# Tuning a nanobody against a PglD domain protein

The target is a PglD N-terminal domain-containing protein from Colwelliaceae. The site studied here is made largely of loops and mixes charged side chains with aromatic and aliphatic ones.

Target sequence: MPLQPKTLAILGTEDHGKVAAEIAQQNGYEVYFFDAQYPQQKNCGHWQVVGNEQDLMEHGSSYDAIFIALSHNKIRDLKLTQFKKRGFNIATLISKDATVSPYSEIGQGVMIVANACINYGTKIGEGSIINTGANIDHGCTIDAFVHISPGVNLAAEVTVGNYCWIGIGSNLIHQINIGHTVIAGAGAVILNDVPPEVTVVGCPAHIVRRK

Starting nanobody: EVQLVESGGGLVQPGGSLRLSCAASGRTSSVNAYAWYRQAPGKGRELVAGIVENYLTDYADSVKGRFTISRDNAKNTLYLQMNSLRPEDTAVYYCAAVSSDGPPDFMELDDNISYWGQGTLVTVSS

In silico complex, binder last:
Amino acid sequence: MPLQPKTLAILGTEDHGKVAAEIAQQNGYEVYFFDAQYPQQKNCGHWQVVGNEQDLMEHGSSYDAIFIALSHNKIRDLKLTQFKKRGFNIATLISKDATVSPYSEIGQGVMIVANACINYGTKIGEGSIINTGANIDHGCTIDAFVHISPGVNLAAEVTVGNYCWIGIGSNLIHQINIGHTVIAGAGAVILNDVPPEVTVVGCPAHIVRRK
Amino acid sequence: EVQLVESGGGLVQPGGSLRLSCAASGRTSSVNAYAWYRQAPGKGRELVAGIVENYLTDYADSVKGRFTISRDNAKNTLYLQMNSLRPEDTAVYYCAAVSSDGPPDFMELDDNISYWGQGTLVTVSS
Repeated sequence: MPLQPKTLAILGTEDHGKVAAEIAQQNGYEVYFFDAQYPQQKNCGHWQVVGNEQDLMEHGSSYDAIFIALSHNKIRDLKLTQFKKRGFNIATLISKDATVSPYSEIGQGVMIVANACINYGTKIGEGSIINTGANIDHGCTIDAFVHISPGVNLAAEVTVGNYCWIGIGSNLIHQINIGHTVIAGAGAVILNDVPPEVTVVGCPAHIVRRK
Repeated sequence: EVQLVESGGGLVQPGGSLRLSCAASGRTSSVNAYAWYRQAPGKGRELVAGIVENYLTDYADSVKGRFTISRDNAKNTLYLQMNSLRPEDTAVYYCAAVSSDGPPDFMELDDNISYWGQGTLVTVSS
């Protein structure tokens, strides 16, 4: 551990950014925000906005790491990819109050929020968000740029495809596969595999929209 | 909780322009997407334009190239610039918001709308 505070640049100033900043501070970072509306926007919660996205792209190497705090899964992918191509270090932010198995695999650009639990053998893909109090049992595969909302429970060996949004409080039984780009409504109880590019809601969950 | 108040509606001749505003107040940092909807007399409410985190915009086919959605985060205000207005644009226009608990990344926001404004009337006629 360095004796000096390390620095983190965060792109995105909505509530997601404030959550990321708090976790980053727990992990010893000094936090600096970047947003497209700088200099008109100068503050994000208890932290300052110090530049726009172009400023970060030009000067990001002066920070120890970068984090993309945008809630939209595909925009987060686009931005993270742009910063990776510039050779910047991409942080993963894990709350000190999360319980993460040492035998799990966690990609870069991930955020794991307080009270989340990640069990043995689970893989969390790049840029994914494991939100407050989510429980991911053993052997799950969460692909890239997935949002697992607060209080979601995944039983063992569940697979969640890229860009999924699993709504707050949903429950997924063991060994099901969720296709890419699925939206599960709040409180969904998912008892079967879900094809890609659909929205499911309810208990038991059923498809209400196909894209 | 978020409150949305629209303004800027009125009577305008075909080919004219209006700019609608939506002032947002309350916990606006908990909103991840905003949209404009409209409801013409005798018809259902339809999406006009949406904006996600100032990065992704989408428009109904009927308004593409004529309408522009934008946000001013410092003022917590959503805008809809409406140009080349036509009689079929006559409707009550509603501001809508999706909270951070919901997915922001879809073409139709009405299933996930957390907050609605009261609406502002736009009438396009000679």

Every structure and every shift in binding described here is computed, and none has been checked by experiment. Numbering runs sequentially along each chain, without an antibody scheme, and residues belong to the binder unless marked as the target's.

At the start, CDR1 meets target D15 through R27 and S29. CDR2 lies against target L70, S71, H72 and I75, while CDR3 sets P103 and P104 against target W165. Framework R71 forms a salt bridge with target E14. Each variant is built on the best design so far, the incumbent, and replaces it only by ranking higher.

## CDR2 and CDR3 around target H72 and W165

Variant 1 carries V52I and is predicted to underperform the incumbent. V52 rests against target H72 and I75, whereas the isoleucine variant cannot be placed reliably on the target. Its extra carbon may be awkward in this background, but no contact shows why.

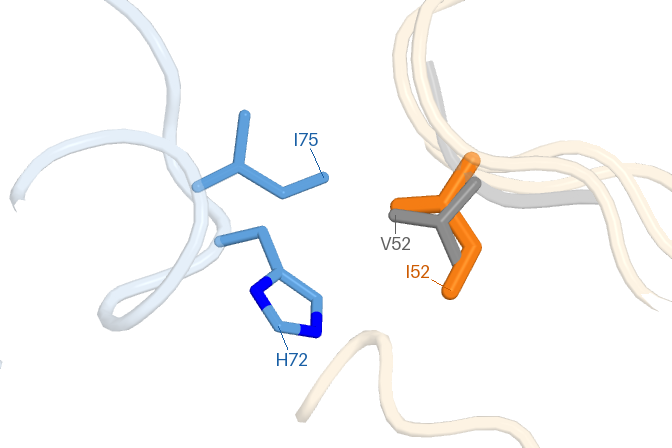
V52I beside target H72 and I75, with the old side chain gray, the new one orange and target residues blue. The close-ups each come from a single predicted structure, whose polar contacts are dashed; the discussion ignores those that don't recur across predictions.

Variant 2, P104Y with M107W, is expected to make a far looser binder. P104 touches target H72 and W165, while M107 has no lasting partner. With two large aromatics in CDR3, no dependable binding geometry emerges. Crowding or the loss of proline's rigidity could be responsible.

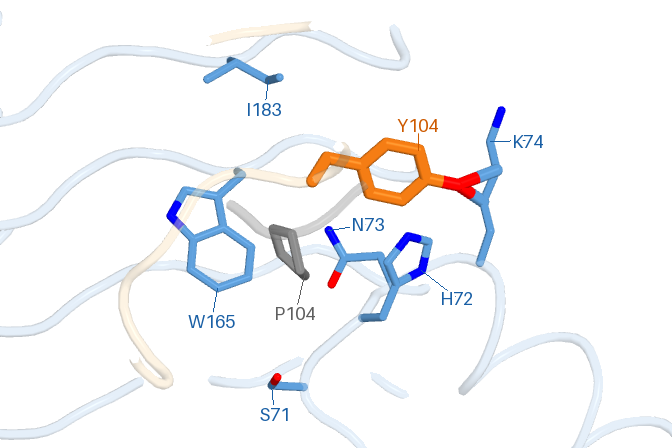
P104Y with target S71, H72, W165 and I183.

Variant 3 is P103W, and the prediction, in brief, is far worse. P103 lies against target W165, and with tryptophan the complex becomes uncertain. Proline offers aromatic rings a compact surface while restricting its own backbone, a combination tryptophan probably cannot replace.

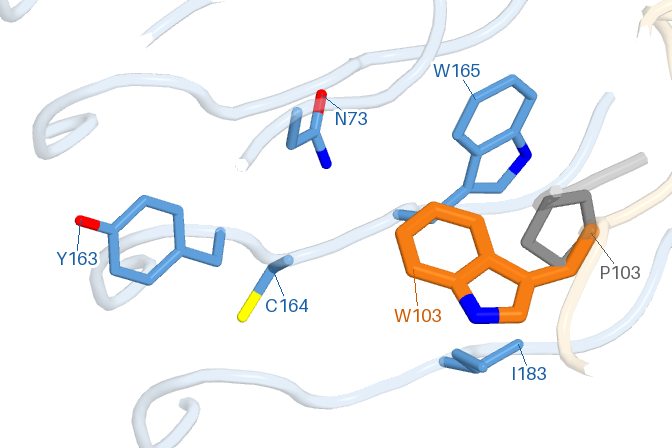
P103W laid onto the earlier design's pose, near target Y163, W165 and I183.

Variant 4 brings N32I to CDR1 and is predicted to fall far below the incumbent. N32 only grazes target S71, yet the variant has no trustworthy docked arrangement. So light a contact explains little, though a polar amide may suit this spot better than a branched hydrocarbon.

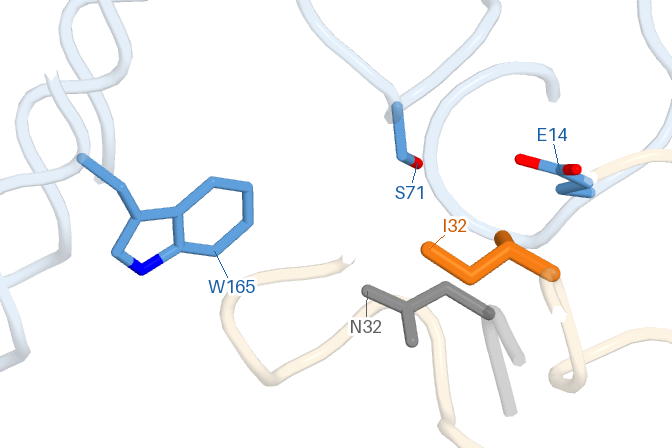
N32I with target E14, S71 and W165.

Variant 5, Y55Q with P104N, is modelled as a far looser binder. Y55 hydrogen-bonds to target E53 and leans on target L70, I75 and K79, while P104 meets target H72 and W165. The new contacts are unresolved. Both swaps trade a ring for an amide, and either could cost packing.

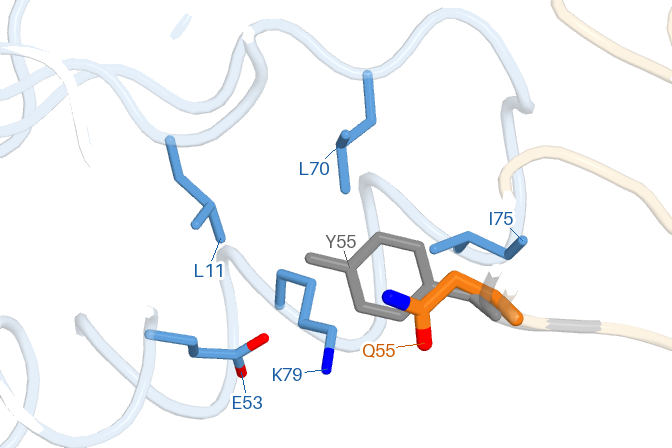
Y55Q among target E53, L70, I75 and K79.

## CDR1 near target E14 and D15, and the neighbouring loops

Variant 6 combines S29T and V31A, and in a word the prediction is better. S29 hydrogen-bonds to target D15, but T29 holds no regular contact. A31 brushes target E14 as valine does, and the backbone hydrogen bond from E108 to target R209 disappears. These contacts do not explain the gain. Both swaps carry forward.

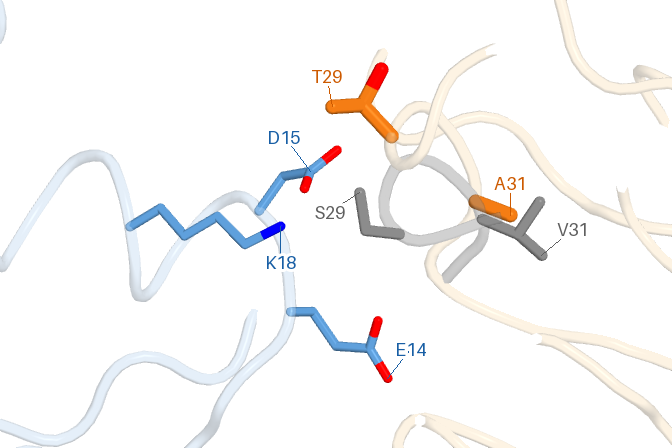
S29T and V31A near target E14, D15 and K18.

Variant 7 carries V52S and L109Q and is predicted to underperform the new incumbent by a wide margin. V52 contacts target H72 and I75, L109 has no consistent partner, and the variant's placement is doubtful. Serine may give up nonpolar packing, or glutamine may disturb CDR3.

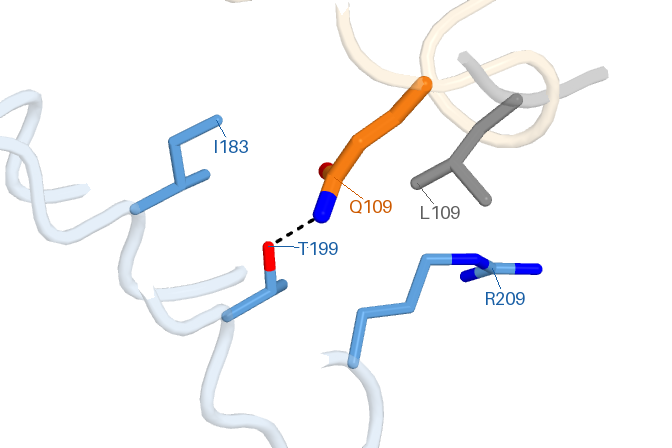
L109Q with target I183, T199 and R209.

Variant 8, the reversal A31V, is expected to make a looser binder. Either residue only skims target E14, and a new contact between E108 and target K211 does not compensate. This isolates alanine as the preferred residue alongside T29, perhaps because its small size suits the loop. A31 stays.

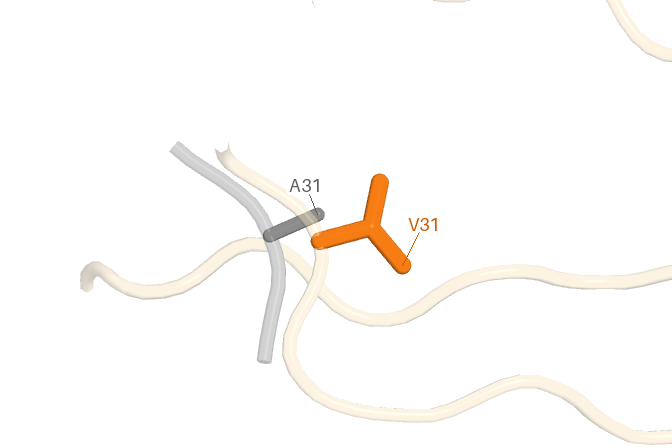
A31V, with no target residue close enough to be drawn.

Variant 9 pairs T29I with V52I, and the computed verdict is better. Position 29 still lacks a stable partner, and I52 keeps the contact with target H72 but loses target I75, so the contacts offer no clear reason. Because V52I alone ranks worse in variant 1, the gain may come from I29 or from the combination with the altered CDR1. Both swaps join the incumbent.

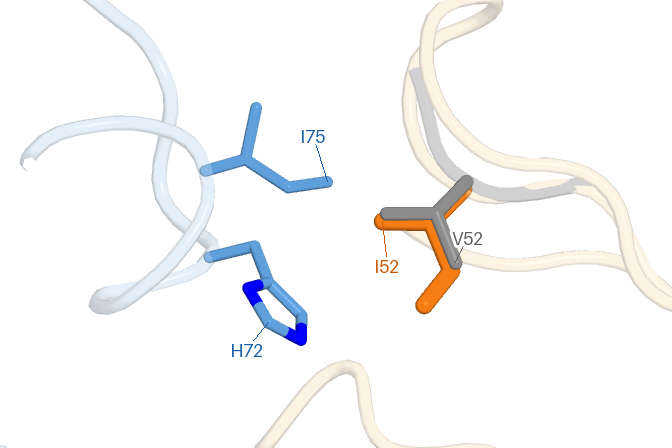
V52I with target H72 and I75.

## CDR3 from target W165 to K211, and swaps in CDR1 and CDR2

Variant 10, with N54S and P103M, is predicted to trail the incumbent badly. N54 lightly touches target E14 and Q37, and P103 now sits against both W165 and I183 of the target. The variant yields no credible complex. Flexible methionine may fail to hold the loop as proline does, though N54S could contribute.

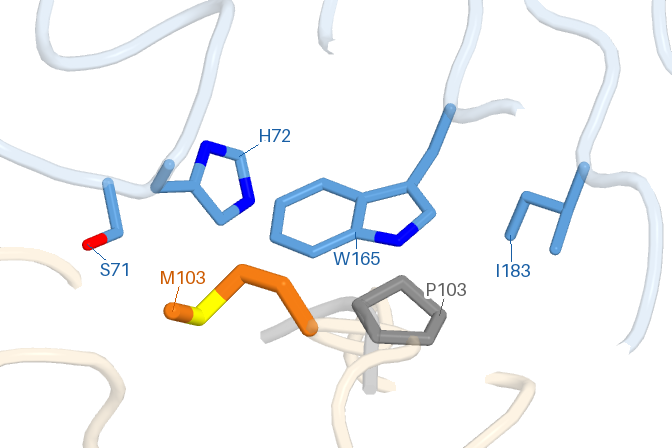
P103M with target S71, H72, W165 and I183.

Variant 11, S30G with D101N, is modelled as a looser binder. S30 hydrogen-bonds to target D15, which glycine hardly reaches, and position 101 loses its faint contact with target W165. Framework N73 also loses a hydrogen bond to target D35, while M107 settles against target R209. The missing hydrogen bonds are a plausible cause, but neither swap is isolated.

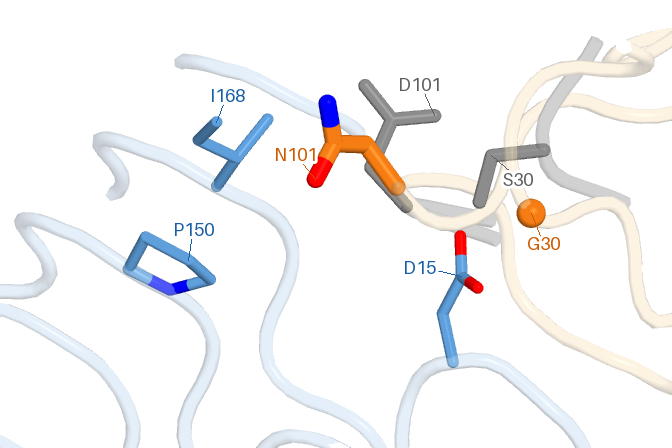
S30G and D101N with target D15, P150 and I168.

Variant 12 joins P104Y to E108W, and the prediction comes down to far worse. P104 touches target H72 and W165, while E108 lies against target I183, hydrogen-bonds to target T199 and forms a salt bridge with target R209. The variant's geometry is uncertain. Tryptophan cannot keep that salt bridge, but P104Y, shared with variant 2, is also suspect.

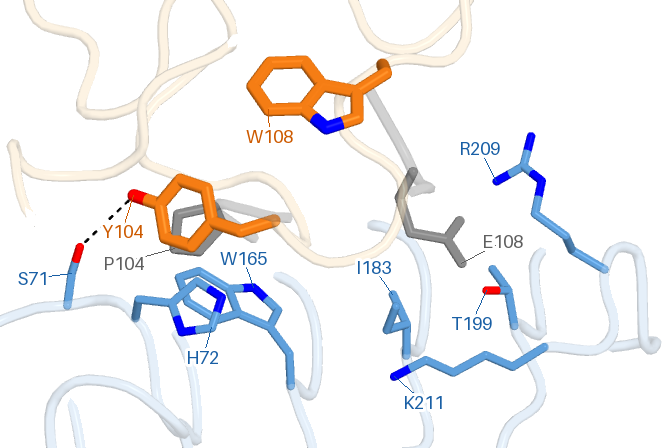
P104Y and E108W with target H72, W165, I183, T199 and R209.

Variant 13 carries M107E alone and is predicted to outperform the incumbent by a large margin. Methionine grazes target R209, and glutamate grazes both R209 and K211 of the target. Opposite charges attract without close packing, so an acid probably suits this basic patch even with no salt bridge of its own. E107 carries forward.

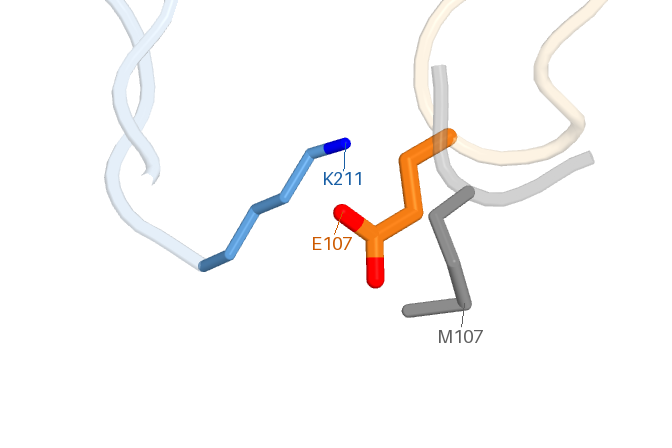
M107E near target K211.

## Loop contacts at target K79, W165 and D15

Variant 14, Y55E, is expected to bind neither tighter nor looser than the incumbent. Glutamate keeps contact with target I75 and gains a salt bridge to target K79. It also loses target L70 and replaces the hydrogen bond to target E53 with a close approach of like charges. These effects may cancel, and Y55 stays.

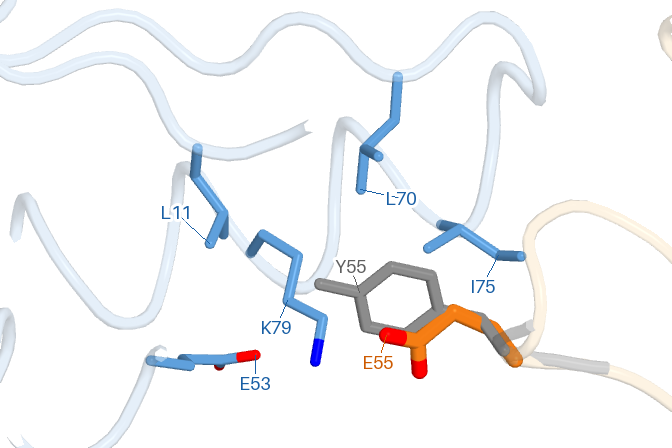
Y55E among target E53, L70, I75 and K79.

Variant 15 is P103V, and the computed verdict is far worse. Proline nestles against target W165 and I183, whereas valine scarcely reaches that tryptophan. P104 rearranges its contacts, D105 leaves target I183, and Y55 loses its hydrogen bond to target E53. Since valine is similarly small and nonpolar, proline's shape and backbone restraint appear to be what matter.

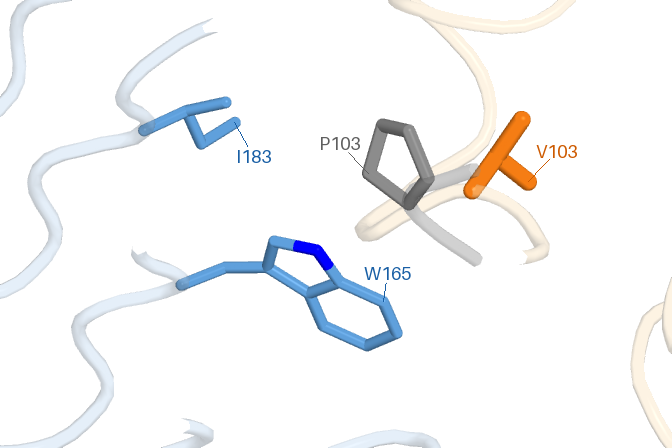
P103V with target W165 and I183.

Variant 16 carries S30Y and is predicted to roughly match the incumbent. Serine both touches and hydrogen-bonds to target D15, while tyrosine only rests against it. The larger surface may offset the lost bond, which glycine could not do. S30 stays.

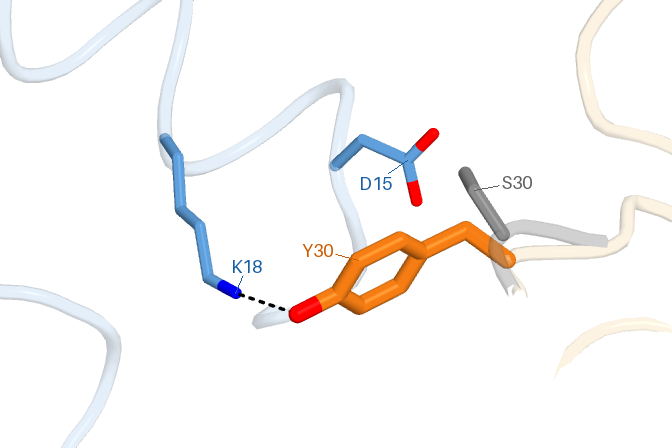
S30Y near target D15 and K18.

Variant 17, I29S with Y55V, is modelled as a far looser binder. Neither residue at 29 engages the target steadily, and of tyrosine's partners valine keeps only target L70. I52 gains target I75, but L56 leaves target H72, and S30 and N73 lose their hydrogen bonds to target D15 and D35. Valine's short reach is a plausible cause, although I29S may share the blame.

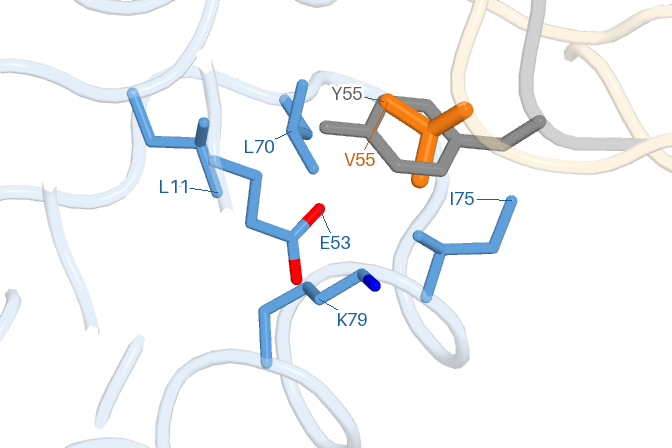
Y55V with target E53, L70, I75 and K79.

## The interface as a whole

The best design is variant 13, predicted to bind far better than the start. It differs from the start by S29I, V31A, V52I and M107E.

Final nanobody: EVQLVESGGGLVQPGGSLRLSCAASGRTISANAYAWYRQAPGKGRELVAGIIENYLTDYADSVKGRFTISRDNAKNTLYLQMNSLRPEDTAVYYCAAVSSDGPPDFEELDDNISYWGQGTLVTVSS

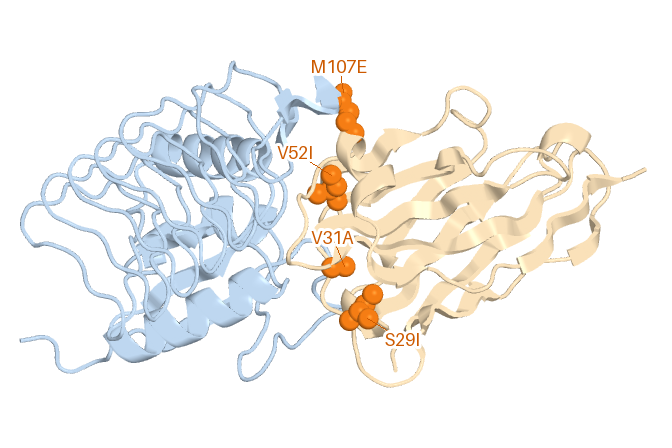
The final complex, with the target pale blue, the binder pale orange and side chains that differ from the start as orange spheres.

The predictions favor proline at 103 against target W165 and I183. They also support proline at 104, though it is only ever replaced in paired swaps. Near target R209 and K211 they favor acids: E107 has direct support, and D105, E108 and D111 form salt bridges there in the final model.

In CDR2, the favored design sets nonpolar I52 and L56 against target H72. Position 55 appears to need reach toward target I75 and K79 plus a polar interaction, which tyrosine and glutamate supply about equally well. Binder E53 hydrogen-bonds to target S71 and H72, and framework R71 and N73 engage target E14, D35, Q37 and Q41. Like L56, these binder positions are never varied. In CDR1, the predictions favor alanine at 31, asparagine at 32, which finally hydrogen-bonds to target S71, and a side chain at 30 that reaches target D15.

The predictions argue against replacing the CDR3 prolines or putting branched nonpolar residues at 31 or 32. With less certainty, because the swaps come in pairs, they also disfavor glycine at 30, serine at 52, glutamine or valine at 55, and tryptophan at 107 or 108.